Scientist: The starting design is a 124-residue nanobody against an adhesin from Emticicia, possibly a single domain of it.

Target: MIVFTPEAKKEILRTFSSPGIPDGYALRVGMKGGACSGSYLLGLDKASVHDEVYEIEGVVVVIDRRHLMYVIGTKIDYTQTDAGAGFVIMKE

Starting design: QVQLVESGGGSVQAGGSLRLSCAASGSLSSFNSVAWFRQAPGKGREGVAVIDDGTYYADAVKGRFTISQDNAKNTLYLQMNSLKPEDTAMYYCAASKVAVTPNLDYIDFLFGYWGQGTQVTVSS

Co-folded model of the target and the binder:
């Protein structure tokens, strides 16, 4: 299970409301690199045969099956400061 | 708080070269992705080049532009060669706390740390 903070959900839903996004795109949540040294990744992507598809708090999420055990239990936050903002993914 | 400041923009004839720099006030190594974006008049902002666990380029700039990062100097660079009039745009340095998918078309929302931009103008 992935949890979005209110700020993260707001930013993600705002992005999907943009007129330039093709139909069928969802939020990819995954990993780059090895399990111990890898980084969490986000993006917009279409589901493939290797993906599981979820609807979480109104957000359609695609996850490669190989990444599930690493991304389950994460929180996706969006923090905002004077200099900028950003998504952060952390294990709960 | 991290500030990003671009420099190195200017006017150049087609076929010329420019090197953009992005100085960071904090550690660039604290970000999982660093990137250059550009926005031409009347167009949306588009990804140009990204470094995270790999290096990725937009198709329009492959073979002509090179992104690089010097962590000792806390600086991101974009070497732009064989410039074309269609490269005319405001260029932005950006950073993110997450890695991104390799497709640069729809990733700008993932970047929350932005510079103010530097103008590049390529005349024919």
């Amino acid at each position: 299970m992935i949890v979005f903070t209110p700020e993260a959900k707001k930013e993600i839903l705002r992005t999907f409301s943009s007129p330039g996004i093709p139909d069928g795109y969802a939020l990819r949540v995954g990993m780059k690199g090895g399990a111990c040294s890898g980084s969490y990744l986000l993006g917009l992507d279409k589901a493939s045969v290797h993906d599981e598809v979820y609807e979480i708090e109104g957000v359609v999420v695609v996850i490669d099956r190989r990444h599930l055990m690493y991304v389950i239990g994460t929180k996706i936050d969006y923090t905002q400061t004077d200099a900028g903002a950003g998504f952060v993914i952390m294990k709960e | 708080q991290v500030q990003l400041v671009e420099s190195g923009g200017g006017s150049v004839q087609a076929g010329g070269s420019l090197r953009l720099s992005c100085a960071a006030s904090g550690s660039l190594s604290s970000f999982n992705s660093v990137a250059w974006f550009r926005q031409a008049p009347g167009k949306g902002r588009e990804g140009v080049a990204v470094i995270d666990d790999g290096t990725y380029y937009a198709d329009a700039v492959k073979g002509r532009f090179t992104i690089s990062q010097d962590n000792a100097k806390n600086t991101l660079y974009l070497q732009m060669n064989s410039l074309k009039p269609e490269d005319t745009a405001m260029y932005y340095c950006a950073a993110s706390k997450v890695a991104v998918t390799p497709n640069l078309d729809y990733i700008d929302f993932l970047f929350g740390y932005w510079g103010q931009g530097t103008q590049v103008t390529v005349s024919s």

With each chain numbered sequentially, rather than by an antibody scheme, how does the nanobody sit?

Colleague: All the structures and binding outcomes here are computed, not measured. CDR3 makes most of the contact. Its Ala99 and Thr101 form backbone hydrogen bonds with the target strand carrying Tyr40 and Leu42, while Val98, Tyr106, Phe109 and Leu110 cover a hydrophobic surface around the target's Leu42, Leu44 and Phe87. From CDR2, Asp52 and Asp53 form salt bridges with the target's Lys32.

Scientist: What does Leu110Lys do in CDR3?

Colleague: It is predicted to bind far more weakly. Leucine rests against the target's Leu42 and Phe87, and with lysine no reliable pose emerges. That greasy patch probably cannot accommodate a charge.

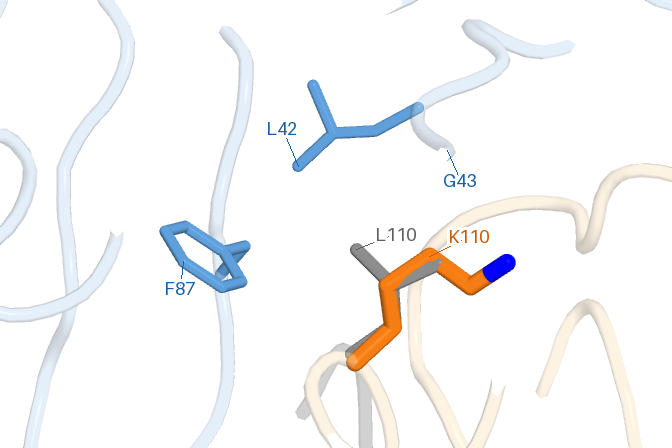
Leu110Lys near the target's Leu42, Gly43 and Phe87, with the old side chain gray, the new one orange and target residues blue. Dashes in these pictures mark polar contacts in a single prediction; only those that persist from model to model count as bonds in the text.

Scientist: And Phe109Glu together with Tyr113Met?

Colleague: Predicted binding is about unchanged. Glu109 gives up phenylalanine's contact with the target's Phe87, but keeps Thr15 and Leu44 and forms a salt bridge with Arg14. Met113 lies against the target's Gly84 and Ala85, replacing a backbone hydrogen bond to Ala85. Gains and losses may cancel.

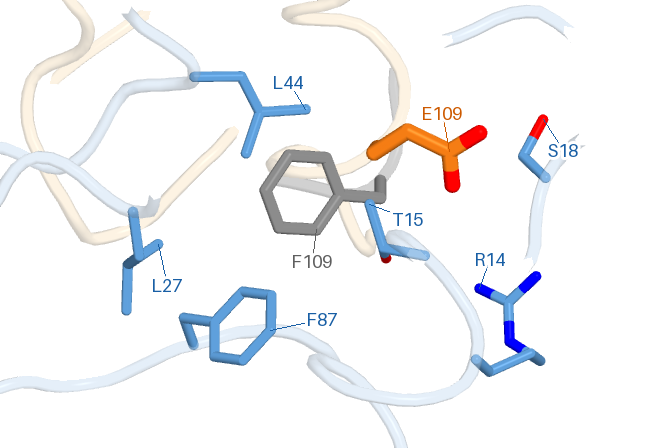
Phe109Glu with the target's Arg14, Thr15, Leu44 and Phe87.

Scientist: How does Tyr106Thr fare, also in CDR3?

Colleague: The change is computed to be unfavorable. Tyrosine spans the target's Ile21, Pro22, Tyr25 and Leu44, whereas threonine reaches only the last two. A new hydrogen bond from the binder's Asn103 to the target's Tyr25 apparently cannot replace the ring's coverage.

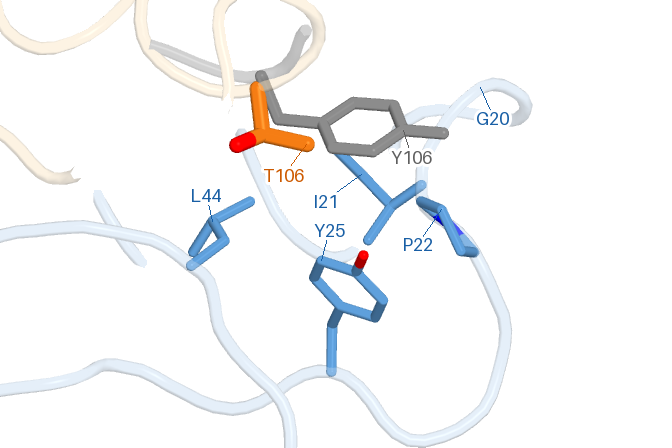
Tyr106Thr beside the target's Ile21, Pro22, Tyr25 and Leu44.

Scientist: What about Val98Tyr?

Colleague: It is predicted to destabilize the complex. Valine nestles among the target's Leu42, Phe87 and Ile89. Tyrosine leaves Leu42 and Phe87 for Tyr40 and Val88, and hydrogen-bonds to Ile89's backbone. The ring seems too large for valine's niche.

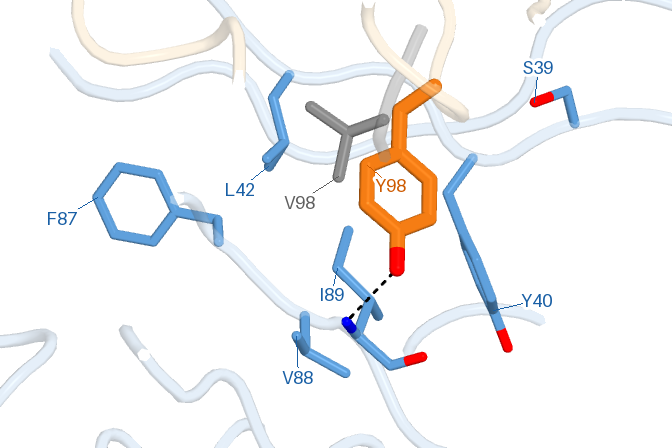
Val98Tyr among the target's Tyr40, Leu42, Phe87, Val88 and Ile89.

Scientist: Next door, Lys97Glu reverses a charge. What follows?

Colleague: The prediction hardly moves. Lysine leans on the target's Val88, and glutamate only grazes Phe87 and Val88. Neither has a charged partner on the target, which may explain the indifference.

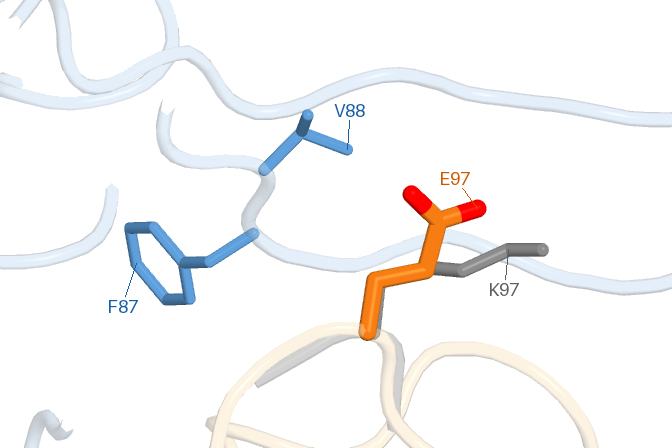
Lys97Glu next to the target's Phe87 and Val88.

Scientist: Suppose Phe109Leu comes with Gly112Leu.

Colleague: That pair is computed to be strongly unfavorable. The parent sequence has Phe109 against the target's Thr15, Leu44 and Phe87, and Gly112 hydrogen-bonded to Ala85's backbone, but the variant has no dependable pose. Losing the ring or crowding the glycine's position could each be responsible.

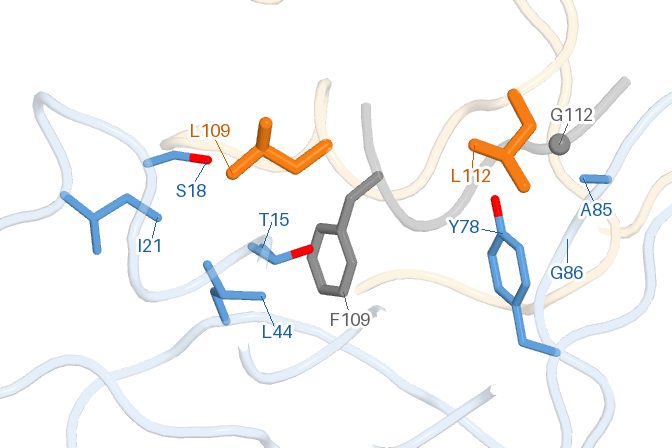
Phe109Leu and Gly112Leu near the target's Thr15, Leu44 and Ala85.

Scientist: And Phe109Ser by itself?

Colleague: This variant is predicted to bind more weakly. Serine hydrogen-bonds to the target's Thr15 but reaches neither Leu44 nor Phe87, and the binder's Tyr106 also loses Leu44. The hydrogen bond seems poor compensation for that hydrophobic contact.

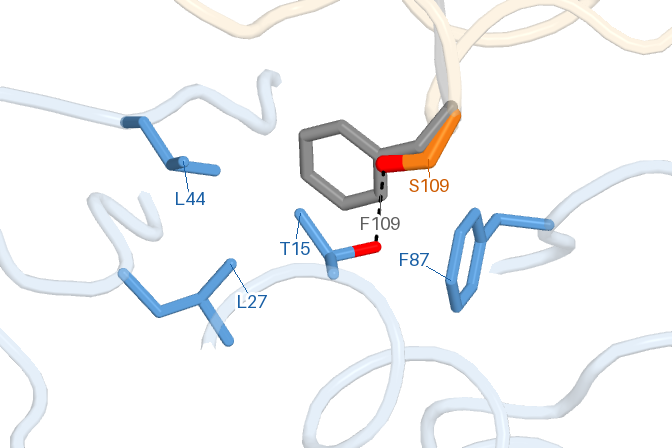
Phe109Ser with the target's Thr15, Leu44 and Phe87.

Scientist: In CDR2, what comes of Asp52Arg with Tyr56Asn?

Colleague: Computed binding stays roughly level. Arg52 merely brushes the target's Lys32 and Leu41, and Asn56 has no lasting contact. Lys32 loses its salt bridges to the binder's Asp52 and Asp53 and its hydrogen bonds to Tyr56 and Val100. The contacts don't explain why this costs so little.

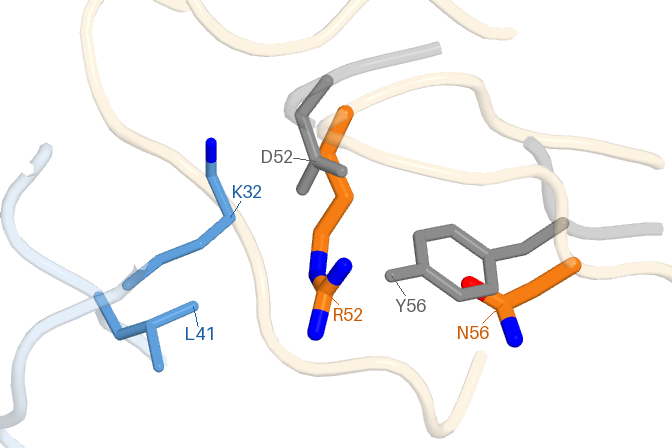
Asp52Arg and Tyr56Asn near the target's Lys32 and Leu41.

Scientist: Back in CDR3, what does Leu110Val do?

Colleague: It is predicted to stabilize the complex, and it enters the parent sequence. Valine keeps the target's Leu42 but lets go of Phe87, while the binder's Phe109 gains the target's Leu27 and Gly43. A smaller side chain that stays nonpolar may let the neighboring ring settle in more fully.

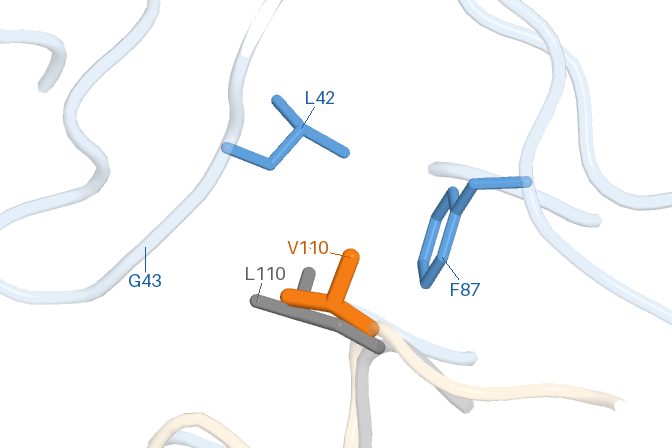
Leu110Val beside the target's Leu42, Gly43 and Phe87.

Scientist: On that parent sequence, how is Val98Thr?

Colleague: Weaker binding is predicted. Threonine keeps the target's Leu41 and Leu42 and hydrogen-bonds to Phe87's backbone, but loses valine's packing against Phe87, Val88 and Ile89. The two side chains are similar in shape, so polarity is the likely problem.

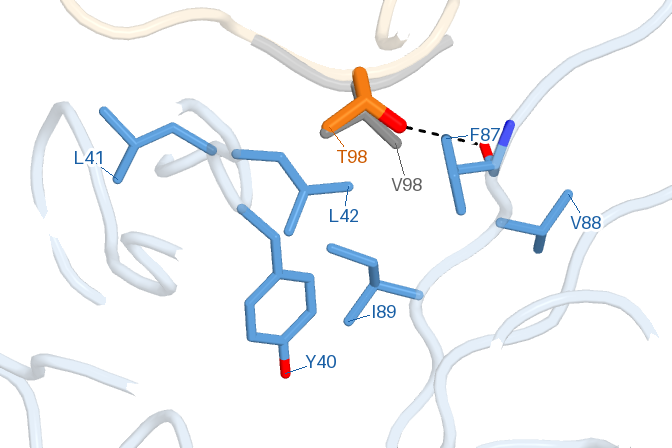
Val98Thr among the target's Leu41, Leu42, Phe87, Val88 and Ile89.

Scientist: And Lys97Asn?

Colleague: It is computed to be essentially neutral. Both side chains only skim the target's Phe87, so there seems little to gain or lose.

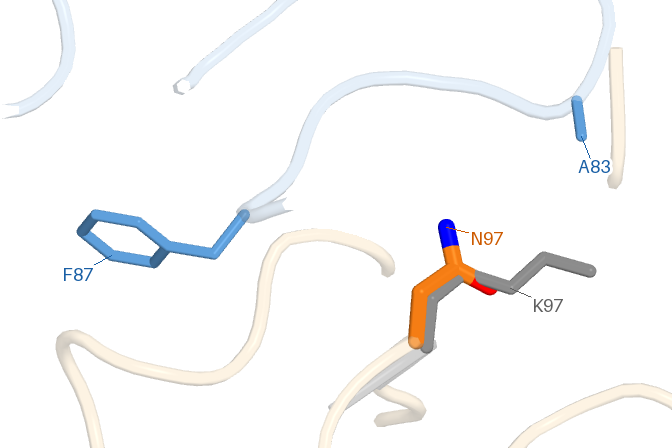
Lys97Asn near the target's Ala83 and Phe87.

Scientist: What happens when Pro102Arg is paired with Phe109Leu?

Colleague: Together they are predicted to destabilize the complex severely. Proline rests on the target's Lys32, whereas arginine, perhaps repelled, makes no stable contact. Leu109 keeps the target's Thr15 and Phe87 but loses Leu27, Gly43 and Leu44. The binder's Thr101 also loses its backbone hydrogen bond to the target's Leu42. The blame can't be divided between the changes.

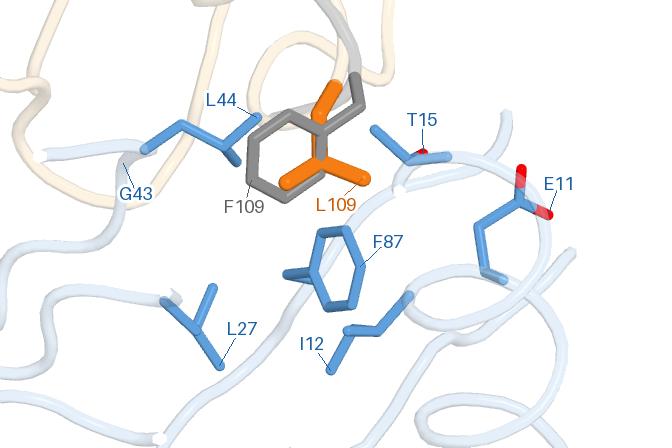
Phe109Leu with the target's Thr15, Leu27, Gly43, Leu44 and Phe87.

Scientist: Does Phe31Leu, in CDR1, matter?

Colleague: It makes no real difference to predicted binding. Neither residue touches the target consistently here, which probably explains the tolerance.

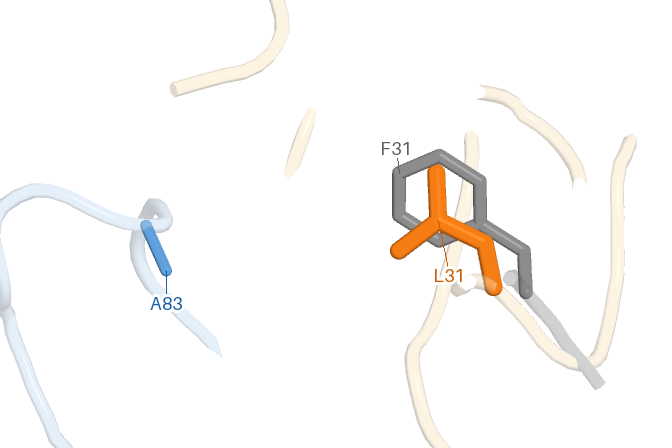
Phe31Leu near the target's Ala83.

Scientist: What about Tyr113Asn, at the end of CDR3?

Colleague: This variant is predicted to bind more tightly and becomes the parent sequence. Tyrosine now lies against the target's loop residue Ala83 and neighboring Gly84, whereas asparagine hydrogen-bonds to Ala83's backbone. A short polar group may suit that exposed backbone better than a ring does.

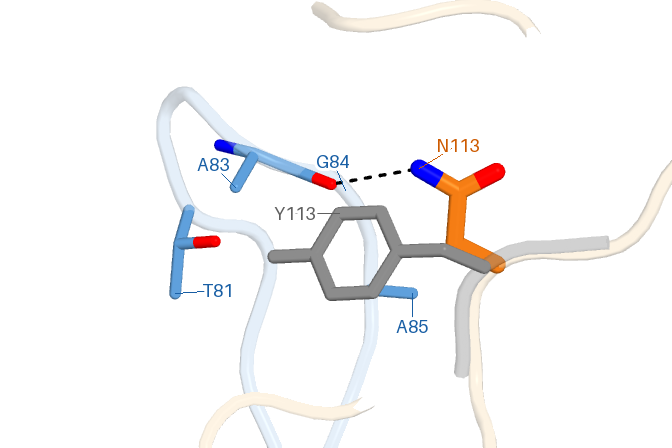
Tyr113Asn beside the target's Thr81, Ala83, Gly84 and Ala85.

Scientist: With Asn113 in place, how does Val98Thr do?

Colleague: It is again computed to be unfavorable. Valine's packing on the target's Leu42, Phe87 and Ile89 gives way to contact with Leu41 and Leu42 and the same hydrogen bond to Phe87's backbone. That supports a preference for a nonpolar side chain.

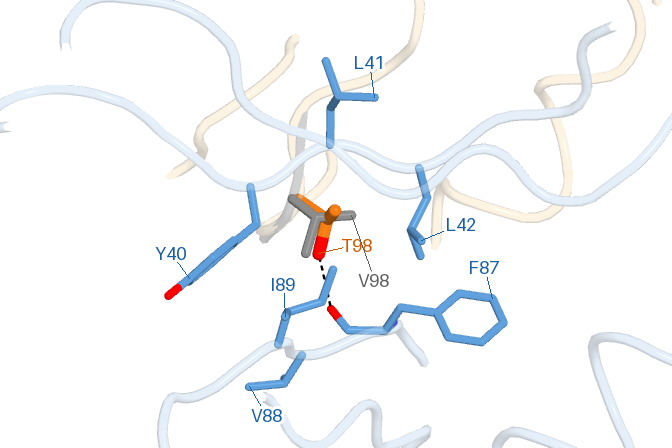
Val98Thr with the target's Leu41, Leu42, Phe87 and Ile89.

Scientist: And Phe109Ile?

Colleague: Much weaker binding is predicted. Isoleucine retains the target's Thr15 and Phe87 but loses Leu27, Gly43 and Leu44, as leucine does. Hydrophobicity alone seems insufficient without the ring's reach. The tolerated glutamate variant keeps Leu44 and adds a salt bridge, though the contacts don't explain why serine, on an earlier parent sequence, costs less than isoleucine.

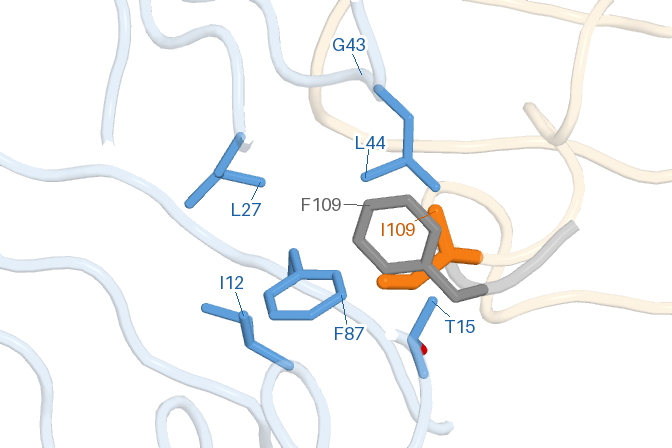
Phe109Ile among the target's Thr15, Leu27, Gly43, Leu44 and Phe87.

Scientist: What does Lys97Asn do alongside Pro102Asp?

Colleague: The combination is computed to be favorable, and both changes are kept. Asp102 forms a salt bridge with the target's Lys32, which proline only grazes in this parent sequence. Asn97, like lysine, has just glancing contacts around the target's Thr81 and Phe87. Since Lys97Asn alone is neutral on an earlier parent sequence, the salt bridge is the likelier cause, although no variant isolates it.

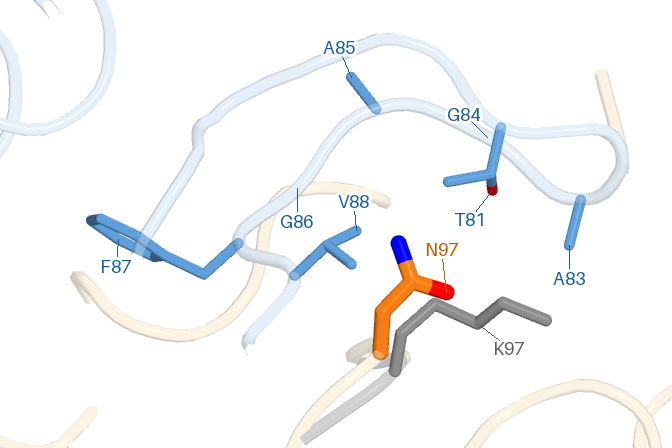
Lys97Asn near the target's Thr81, Gly84, Phe87 and Val88.

Scientist: Which design is best overall?

Colleague: That one, carrying Lys97Asn, Pro102Asp, Leu110Val and Tyr113Asn. It is predicted to bind far more tightly than the starting design, and its interface is modelled with confidence.

Final design: QVQLVESGGGSVQAGGSLRLSCAASGSLSSFNSVAWFRQAPGKGREGVAVIDDGTYYADAVKGRFTISQDNAKNTLYLQMNSLKPEDTAMYYCAASNVAVTDNLDYIDFVFGNWGQGTQVTVSS

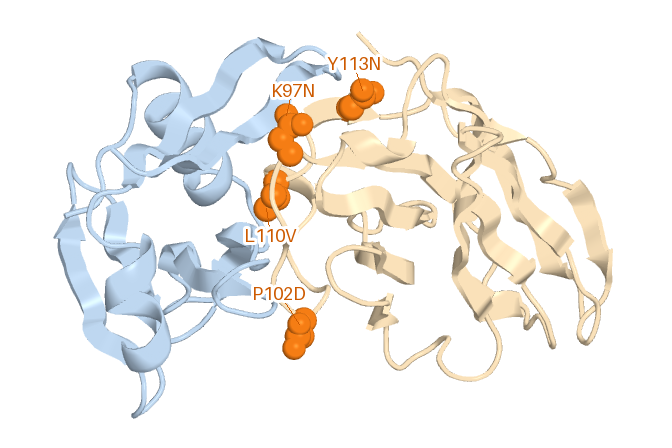
The whole final complex, with the target pale blue, the binder pale orange and side chains that differ from the start as orange spheres.

Scientist: So what does this target want from a binder?

Colleague: The predictions favor a CDR3 that pairs its backbone with the target's Tyr40 and Leu42, through Ala99 and Thr101, and closely fits the hydrophobic surface alongside. That means compact nonpolar side chains at binder positions 98 and 110, a broad tyrosine at 106, and phenylalanine at 109 reaching the target's Leu27, Gly43 and Leu44. At the edges, they favor asparagine at 113 for the backbone of the target's Ala83, and probably aspartate at 102 facing its Lys32. Binder positions 31, 52, 56 and 97 tolerate the changes tried.

They disfavor lysine at binder position 110, a bulky or polar residue at 98, threonine at 106, and serine or isoleucine at 109. Leucine at 109 or 112 and arginine at 102 are also suspect, though seen only in pairs. On the hydrophobic surface, a new hydrogen bond is not predicted to make up for lost packing.